# Tuning a nanobody against an Undibacterium endonuclease domain

A tyrosine sits on a helix of our target, an endonuclease domain-containing protein from Undibacterium. Several leucines lie nearby, with glutamates and an arginine around them. The binder is a nanobody.

Target sequence: MTVFNPHHPSKVPDDLKQYAREMRQNMPDAEQLLWYLLRNRRMAGAKFRRQHPVGRYILDFYCIEKSLAIELDGGQHSEQQAYDKSRDQFLTLQGIEVLRFWNNQMLSETESVLEMIYAKVTR

Starting nanobody: QVQLVESGGGLVQPGGSLRLSCAASRSLSDALYVGWYRQAPGKERESVASHTDDGKTFYADSVKGRFTISRDNAKNTVYLQMNSLKPEDTAVYYCTTFMRDEPKFSWGQGTQVTVSS

Folding the sequences together gives this model.
Amino acid sequence: MTVFNPHHPSKVPDDLKQYAREMRQNMPDAEQLLWYLLRNRRMAGAKFRRQHPVGRYILDFYCIEKSLAIELDGGQHSEQQAYDKSRDQFLTLQGIEVLRFWNNQMLSETESVLEMIYAKVTR
Amino acid sequence: QVQLVESGGGLVQPGGSLRLSCAASRSLSDALYVGWYRQAPGKERESVASHTDDGKTFYADSVKGRFTISRDNAKNTVYLQMNSLKPEDTAVYYCTTFMRDEPKFSWGQGTQVTVSS
Repeated sequence: MTVFNPHHPSKVPDDLKQYAREMRQNMPDAEQLLWYLLRNRRMAGAKFRRQHPVGRYILDFYCIEKSLAIELDGGQHSEQQAYDKSRDQFLTLQGIEVLRFWNNQMLSETESVLEMIYAKVTR
Repeated sequence: QVQLVESGGGLVQPGGSLRLSCAASRSLSDALYVGWYRQAPGKERESVASHTDDGKTFYADSVKGRFTISRDNAKNTVYLQMNSLKPEDTAVYYCTTFMRDEPKFSWGQGTQVTVSS
């Protein structure tokens, strides 16, 4: 159910639809780039898995040995924030650390993202 | 350690083209990632184009359709073909690699590209 005007409209405005489409289009590229750089133990020998389930949640990338999740975010409107908070609380209770990056950050600041991941993996 | 040396920068008019080269001191077959970054005065360094070891390429939105990254493993060289240049492309361009056996980014000294009338 899509609502966009302040009085609960029945559809999303066209400019919001275009913005959301652009963010979704960047997500496969960012996920693809990160996976190519993490797969086959390329990050300091750490094994990452894609789309790993923990409880009722699916982690974008997860290293079991380091209890480290990497999440790529496409920029969502505010109702995703409550879901993200519940998810982060659950993961923290499981002893899982989460690094979260924007898709555009992954694409435009690849070096910084990888250095942060490397620092966490090598602790 | 890998050493990277960029070349091919210079002054060019808007709409012009340049081809940047980056010579590596080691085999690029060991690189998981090669890329071009740029830094304009007073701005953060940003990725412009990148190339993973399996042939995938990624570009900043601002350069898509105008810039092409490529590499020649036989010459240990990475290229950036820049077409339809604009004044906002003015920056120091850096080559970078992320090596499979040394998980640390290596950077060149940079080459200046100036797009101006």

Every structure and outcome here comes from computation, not from an assay. Numbering is sequential along each chain, not by an antibody scheme. Mutations are always in the binder, and each variant is compared with the current lead, initially the starting nanobody.

## Y33F/F98S

Problem: Is the predicted effect of Y33F/F98S on affinity enhancing, neutral or detrimental?

Solution: Detrimental, and the lead stays. Binder Y33, in CDR1, rests against target L33, L37 and T110, while F98, in CDR3, has no lasting target contact. Removing the first residue's hydroxyl and the second's ring leaves no reliable binding pose. Either change could be responsible.

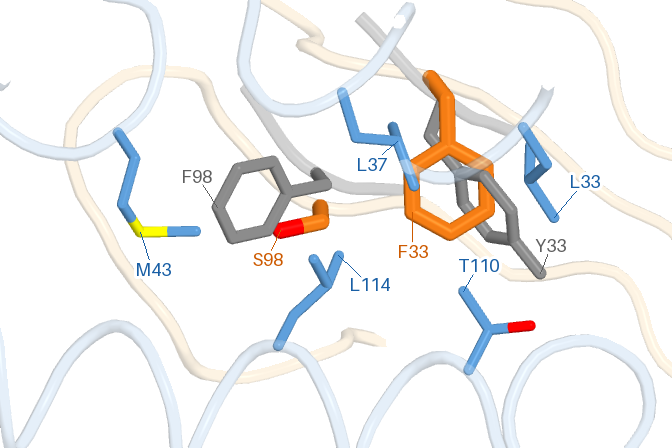
Y33F/F98S near target L33, L37, T110 and L114, with old side chains gray, new ones orange and target residues blue. Throughout, dashed lines are the polar contacts of just the one model drawn; the discussion ignores those that don't recur across predictions.

## L32I/K56N

Problem: Would you expect L32I/K56N to help the binder engage the target?

Solution: Yes, it should help, and it becomes the lead. In CDR1, I32 keeps leucine's contact with target R42 and adds hydrophobic target L37. In CDR2, position 56 trades lysine's packing against target Y36 for an amide hydrogen bond to target Q32. Either gain may offset the lost packing between binder Y37 and target E111.

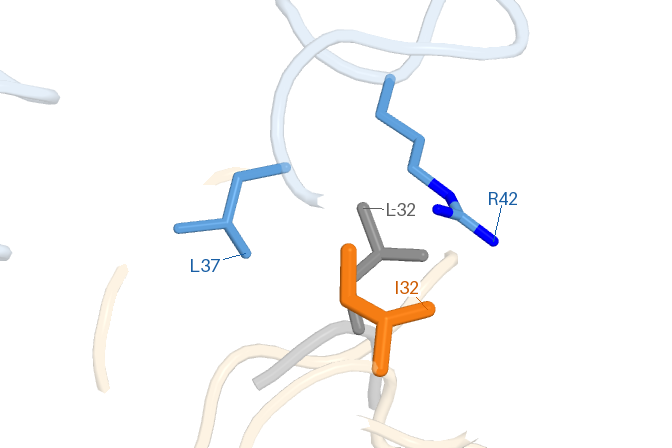
L32I beside target L37 and R42.

## F58L

Problem: Is F58L predicted to be the better binder?

Solution: No, it is predicted far worse and is dropped. The CDR2 phenylalanine lies across target D29, Q32 and L33, and with leucine the complex has no convincing arrangement. This stretch of helix probably needs a broad, flat ring.

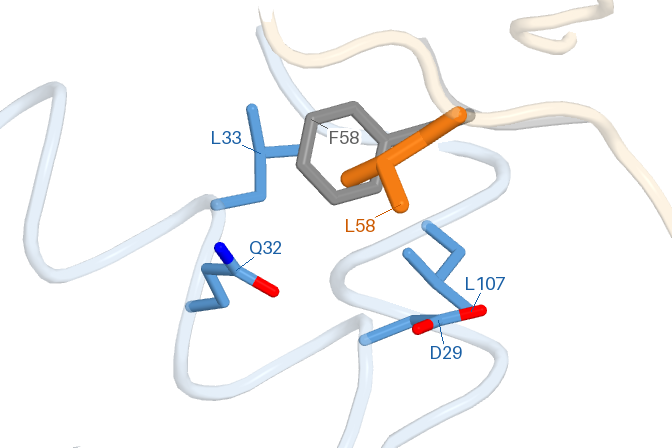
F58L with target D29, Q32, L33 and L107.

## Y33Q

Problem: How would you classify the predicted effect of Y33Q on affinity?

Solution: Strongly detrimental, so the lead stands. Glutamine replaces the ring that covers target L33, L37 and T110, and no dependable pose remains. A flexible polar chain is likely a poor cover for leucines.

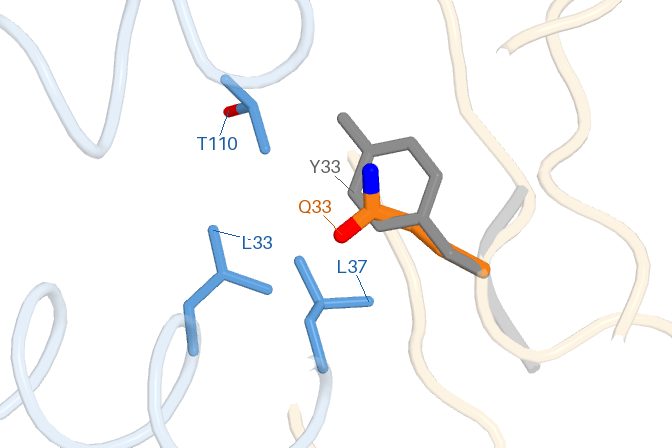
Y33Q, laid onto the lead's pose, with target L33, L37 and T110.

## Y33D

Problem: Should Y33D help engagement?

Solution: No, it should hinder it severely, and tyrosine stays. The binder again fails to settle on the target. Aspartate is short and charged, so it would presumably lose the ring's packing and pay to shed water beside the target's leucines.

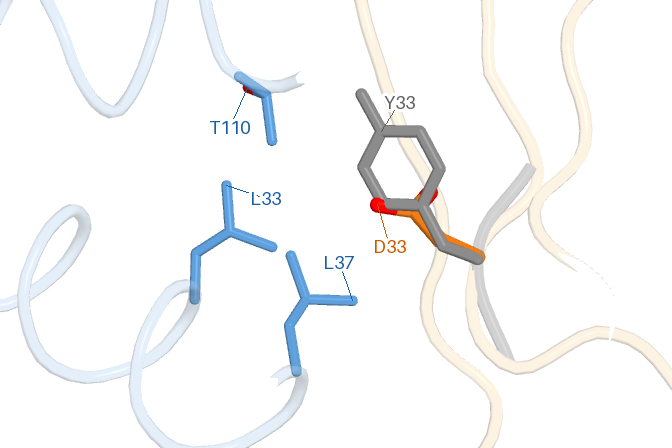
Y33D, laid onto the lead's pose, with target L33, L37 and T110.

## Y33F/D53R/N56T/F58Y

Problem: Is Y33F/D53R/N56T/F58Y predicted to outdo the lead?

Solution: No, it is predicted far worse and is discarded. In the lead, binder D53 packs and hydrogen-bonds with target Y36, and binder N56 bonds to target Q32. The variant alters both, reversing a charge, and modifies the rings at 33 and 58. With no trustworthy pose, the blame cannot be divided.

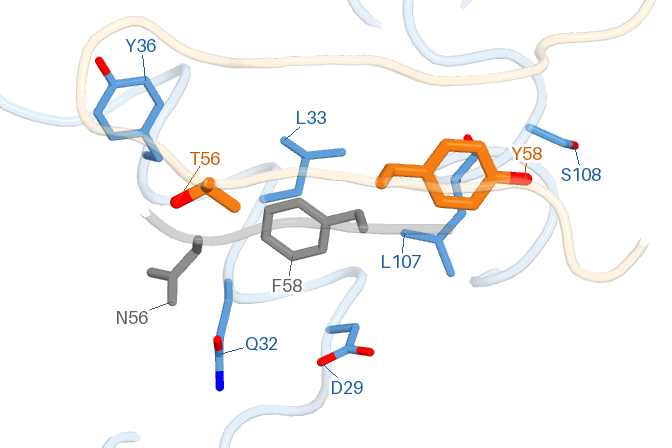
F58Y and N56T near target D29, Q32, L33 and Y36.

## I32V/Y33F/D54S

Problem: Is I32V/Y33F/D54S expected to be enhancing, neutral or detrimental?

Solution: Strongly detrimental, leaving the lead unchanged. Each mutation trims a contacting side chain: I32 against target L37 and R42, Y33 against the leucine patch, and D54 against target Y36. The pose becomes uncertain. Y33F recurs in these setbacks, but is never tried alone.

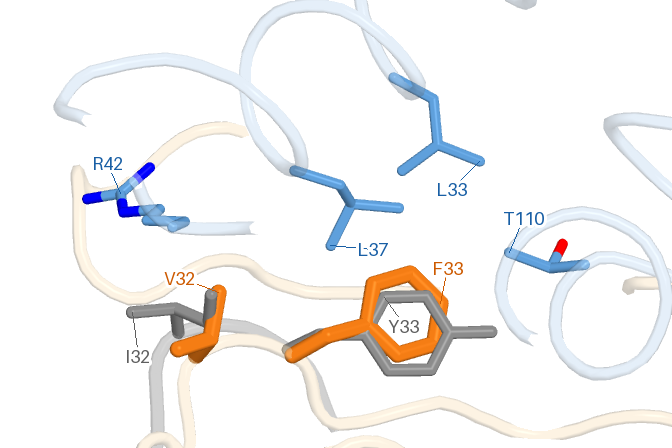
Y33F and I32V with target L33, L37, R42 and T110.

## D54L

Problem: Would you expect D54L to improve engagement?

Solution: No, it should hinder it greatly, and is not kept. Binder D54, in CDR2, leans on target Y36. Leucine might seem a natural partner for that ring, yet it yields no credible pose. This loop position may need a compact polar side chain.

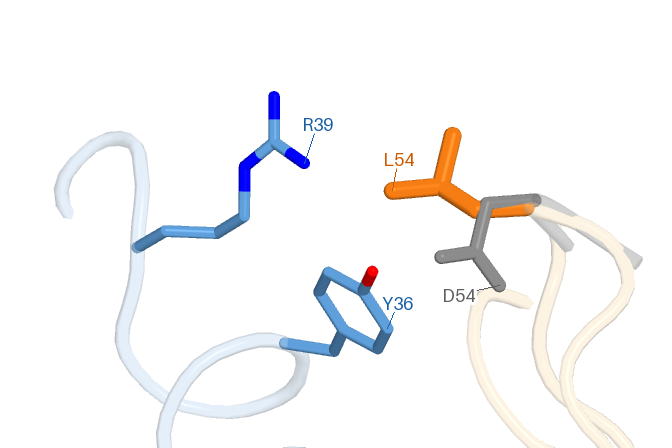
D54L beside target Y36 and R39.

## F98L

Problem: Is F98L predicted to bind better?

Solution: Yes, it is predicted better and takes the lead. Where phenylalanine makes no consistent contact, leucine grazes target L37 and L114. Elsewhere, binder K64 gains a salt bridge to target D29, while binder I32 loses target L37. A smaller, still hydrophobic residue may let the binder seat more comfortably.

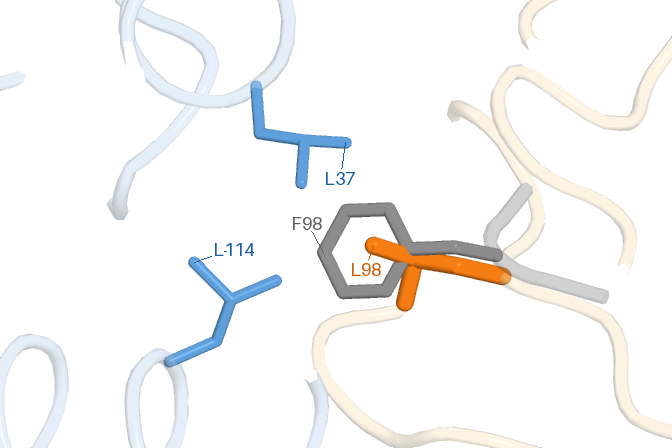
F98L with target L37 and L114.

## T52L

Problem: How would you classify the predicted effect of T52L?

Solution: Neutral, so threonine stays. Binder T52, in CDR2, packs against target Y36, and leucine keeps that contact while reaching target L33. The extra hydrophobic contact brings no evident gain, and the contacts do not say why.

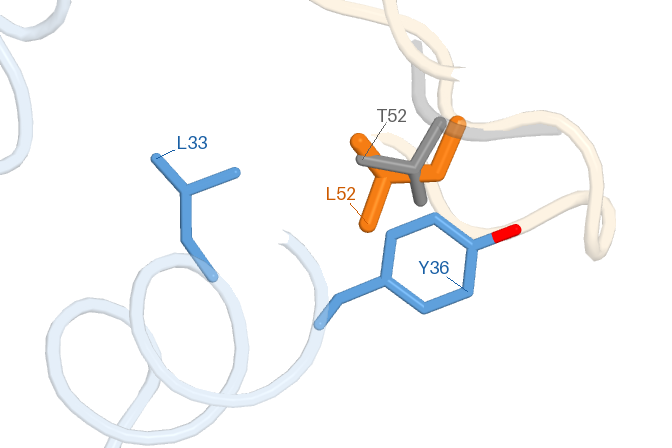
T52L with target L33 and Y36.

## N56K/F58Y/R100L

Problem: Should N56K/F58Y/R100L help the binder engage?

Solution: Yes, it should help, and all three are carried forward. Binder Y58 keeps the ring on target D29, Q32 and L33 and adds a hydrogen bond to Q32, though it loses the lead's contact with target L107. Binder K56 packs against that glutamine instead of bonding to it, and binder D54 gains a backbone hydrogen bond with target Y36.

In CDR3, R100L removes a positive charge near target R42, leaving only a light touch. Less repulsion and the new bonds are plausible contributors, but none is isolated.

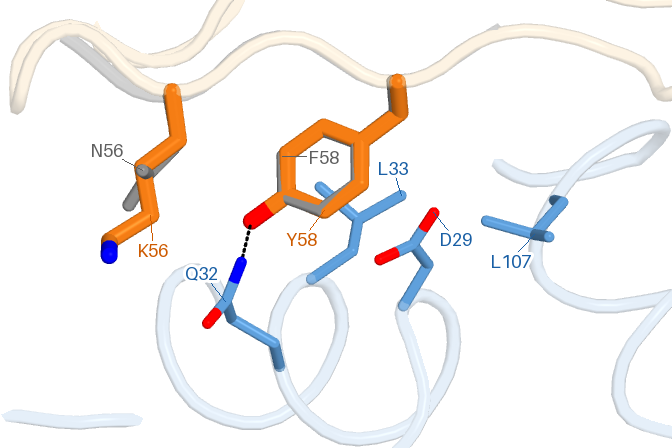
F58Y and N56K with target D29, Q32, L33 and L107.

## K56S/L98G/L100I/D101M

Problem: Is K56S/L98G/L100I/D101M predicted to be the better binder?

Solution: No, it is predicted far worse, and the lead holds. Binder K56 rests on target Q32, L98 and L100 only brush the target, and D101 has no steady partner. The variant finds no clear pose. Glycine at 98 might loosen CDR3, but any of these changes could contribute.

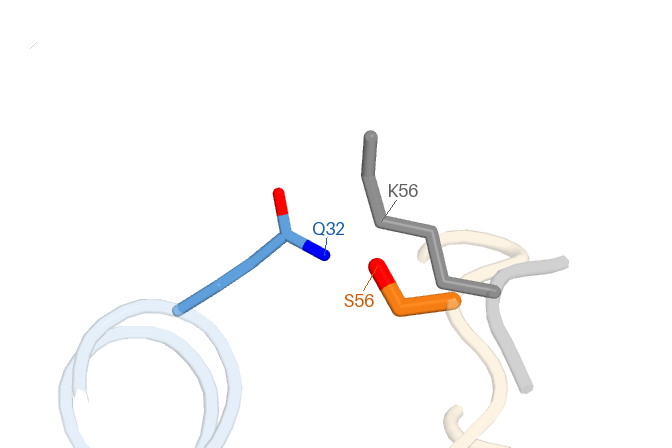
K56S, laid onto the lead's pose, beside target Q32.

## T57S

Problem: Is the predicted effect of T57S enhancing, neutral or detrimental?

Solution: Enhancing, making this the new lead. Neither threonine nor serine at this CDR2 position holds a contact with the target, so the contacts do not explain the gain.

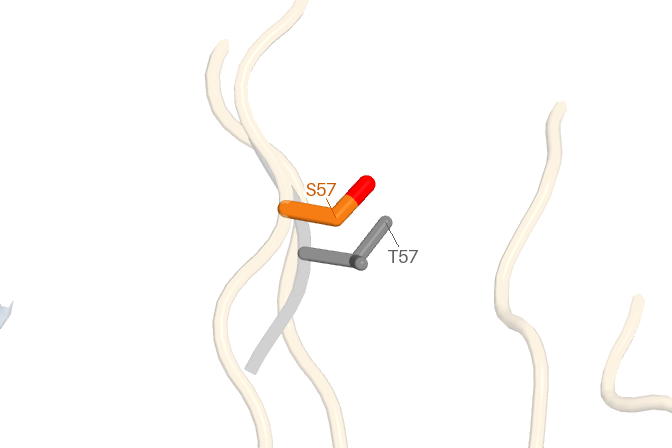
T57S, with no target residue close enough to draw.

## D54N/K56N/D101G/E102S

Problem: Would you expect D54N/K56N/D101G/E102S to help engagement?

Solution: Yes, it should help, and the set is kept. Binder N54, compact and polar like aspartate, still packs on target Y36 but loses the backbone hydrogen bond. Binder N56 only skims target Q32, and CDR3 positions 101 and 102 have no regular contact before or after. The contacts show no gain, though shedding negative charge might suit a site bearing several acidic residues.

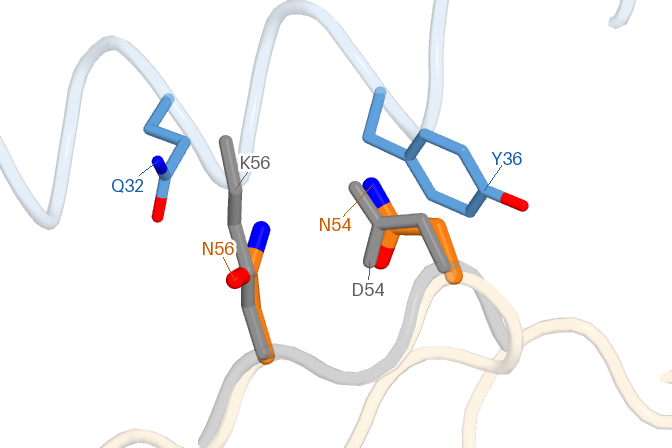
D54N and K56N with target Q32 and Y36.

## Y33E/F105L

Problem: Is Y33E/F105L predicted to improve on the lead?

Solution: No, it is predicted far worse and is set aside. Glutamate brings charge to the target's leucine patch, while leucine replaces the CDR3 ring lying on target E111 and L114. No reliable pose survives. Y33E fits the earlier trouble with polar replacements, but F105L may also matter.

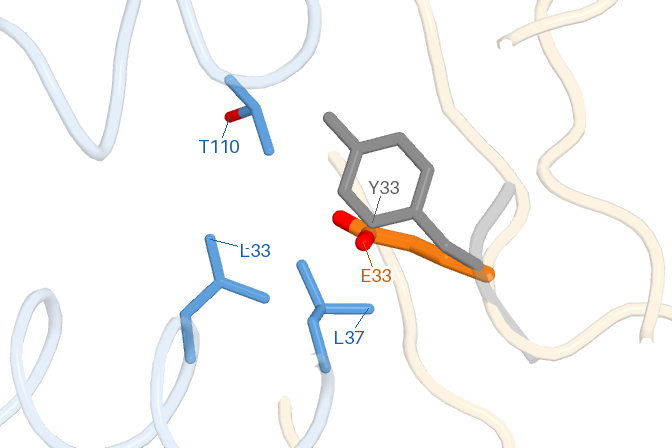
Y33E, laid onto the lead's pose, with target L33, L37 and T110.

## F105G

Problem: How would you classify the predicted effect of F105G?

Solution: Strongly detrimental, so phenylalanine stays. Glycine removes the side chain covering target E111 and L114, and the binder's placement becomes uncertain. Lost packing and a floppier loop are both likely costs.

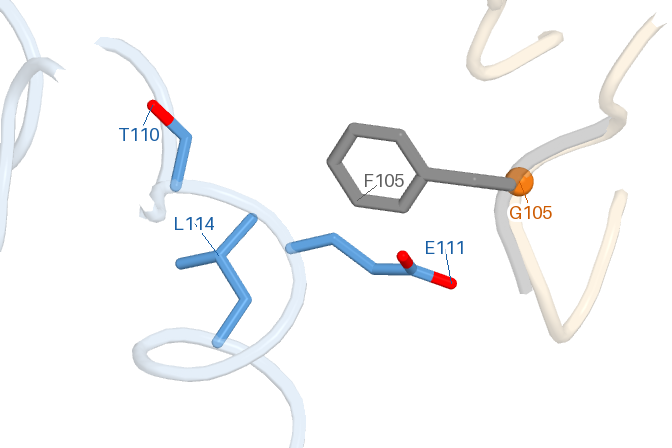
F105G, laid onto the lead's pose, with target T110, E111 and L114.

## What this target wants

The best design carries L32I/D54N/K56N/T57S/F58Y/F98L/R100L/D101G/E102S. It is predicted to bind far better than the start, with a confidently modelled interface.

Final nanobody: QVQLVESGGGLVQPGGSLRLSCAASRSLSDAIYVGWYRQAPGKERESVASHTDNGNSYYADSVKGRFTISRDNAKNTVYLQMNSLKPEDTAVYYCTTLMLGSPKFSWGQGTQVTVSS

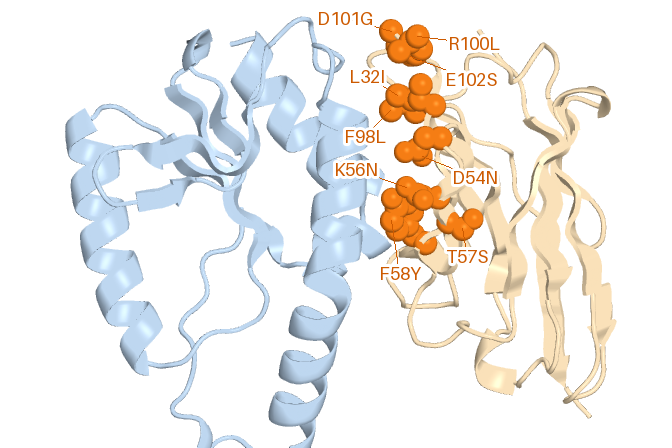
The final complex, with the target pale blue, the binder pale orange and side chains that differ from the start as orange spheres.

The predictions favor aromatic side chains at three binder positions: tyrosine at 33 over target L33, L37 and T110, tyrosine or phenylalanine at 58 along target D29, Q32 and L33, and phenylalanine at 105 against target E111 and L114. Around target Y36 they favor compact polar residues, namely binder T52, D53 and N54, although leucine is tolerated at 52. Leucine is preferred to phenylalanine at 98. Binder I32 and L100 offer uncharged packing against target R42, though both arrive alongside other mutations.

The unmutated framework also carries the modelled interface. Binder S47 pairs backbone to backbone with target S108, binder Y37 bonds to the backbone of target T110 and E111, and binder R45 and W107 meet E111 with a salt bridge and a hydrogen bond, respectively.

The predictions disfavor replacing the ring at 33 with a polar or acidic chain, putting leucine at 54 or 58, and stripping the side chain from 105.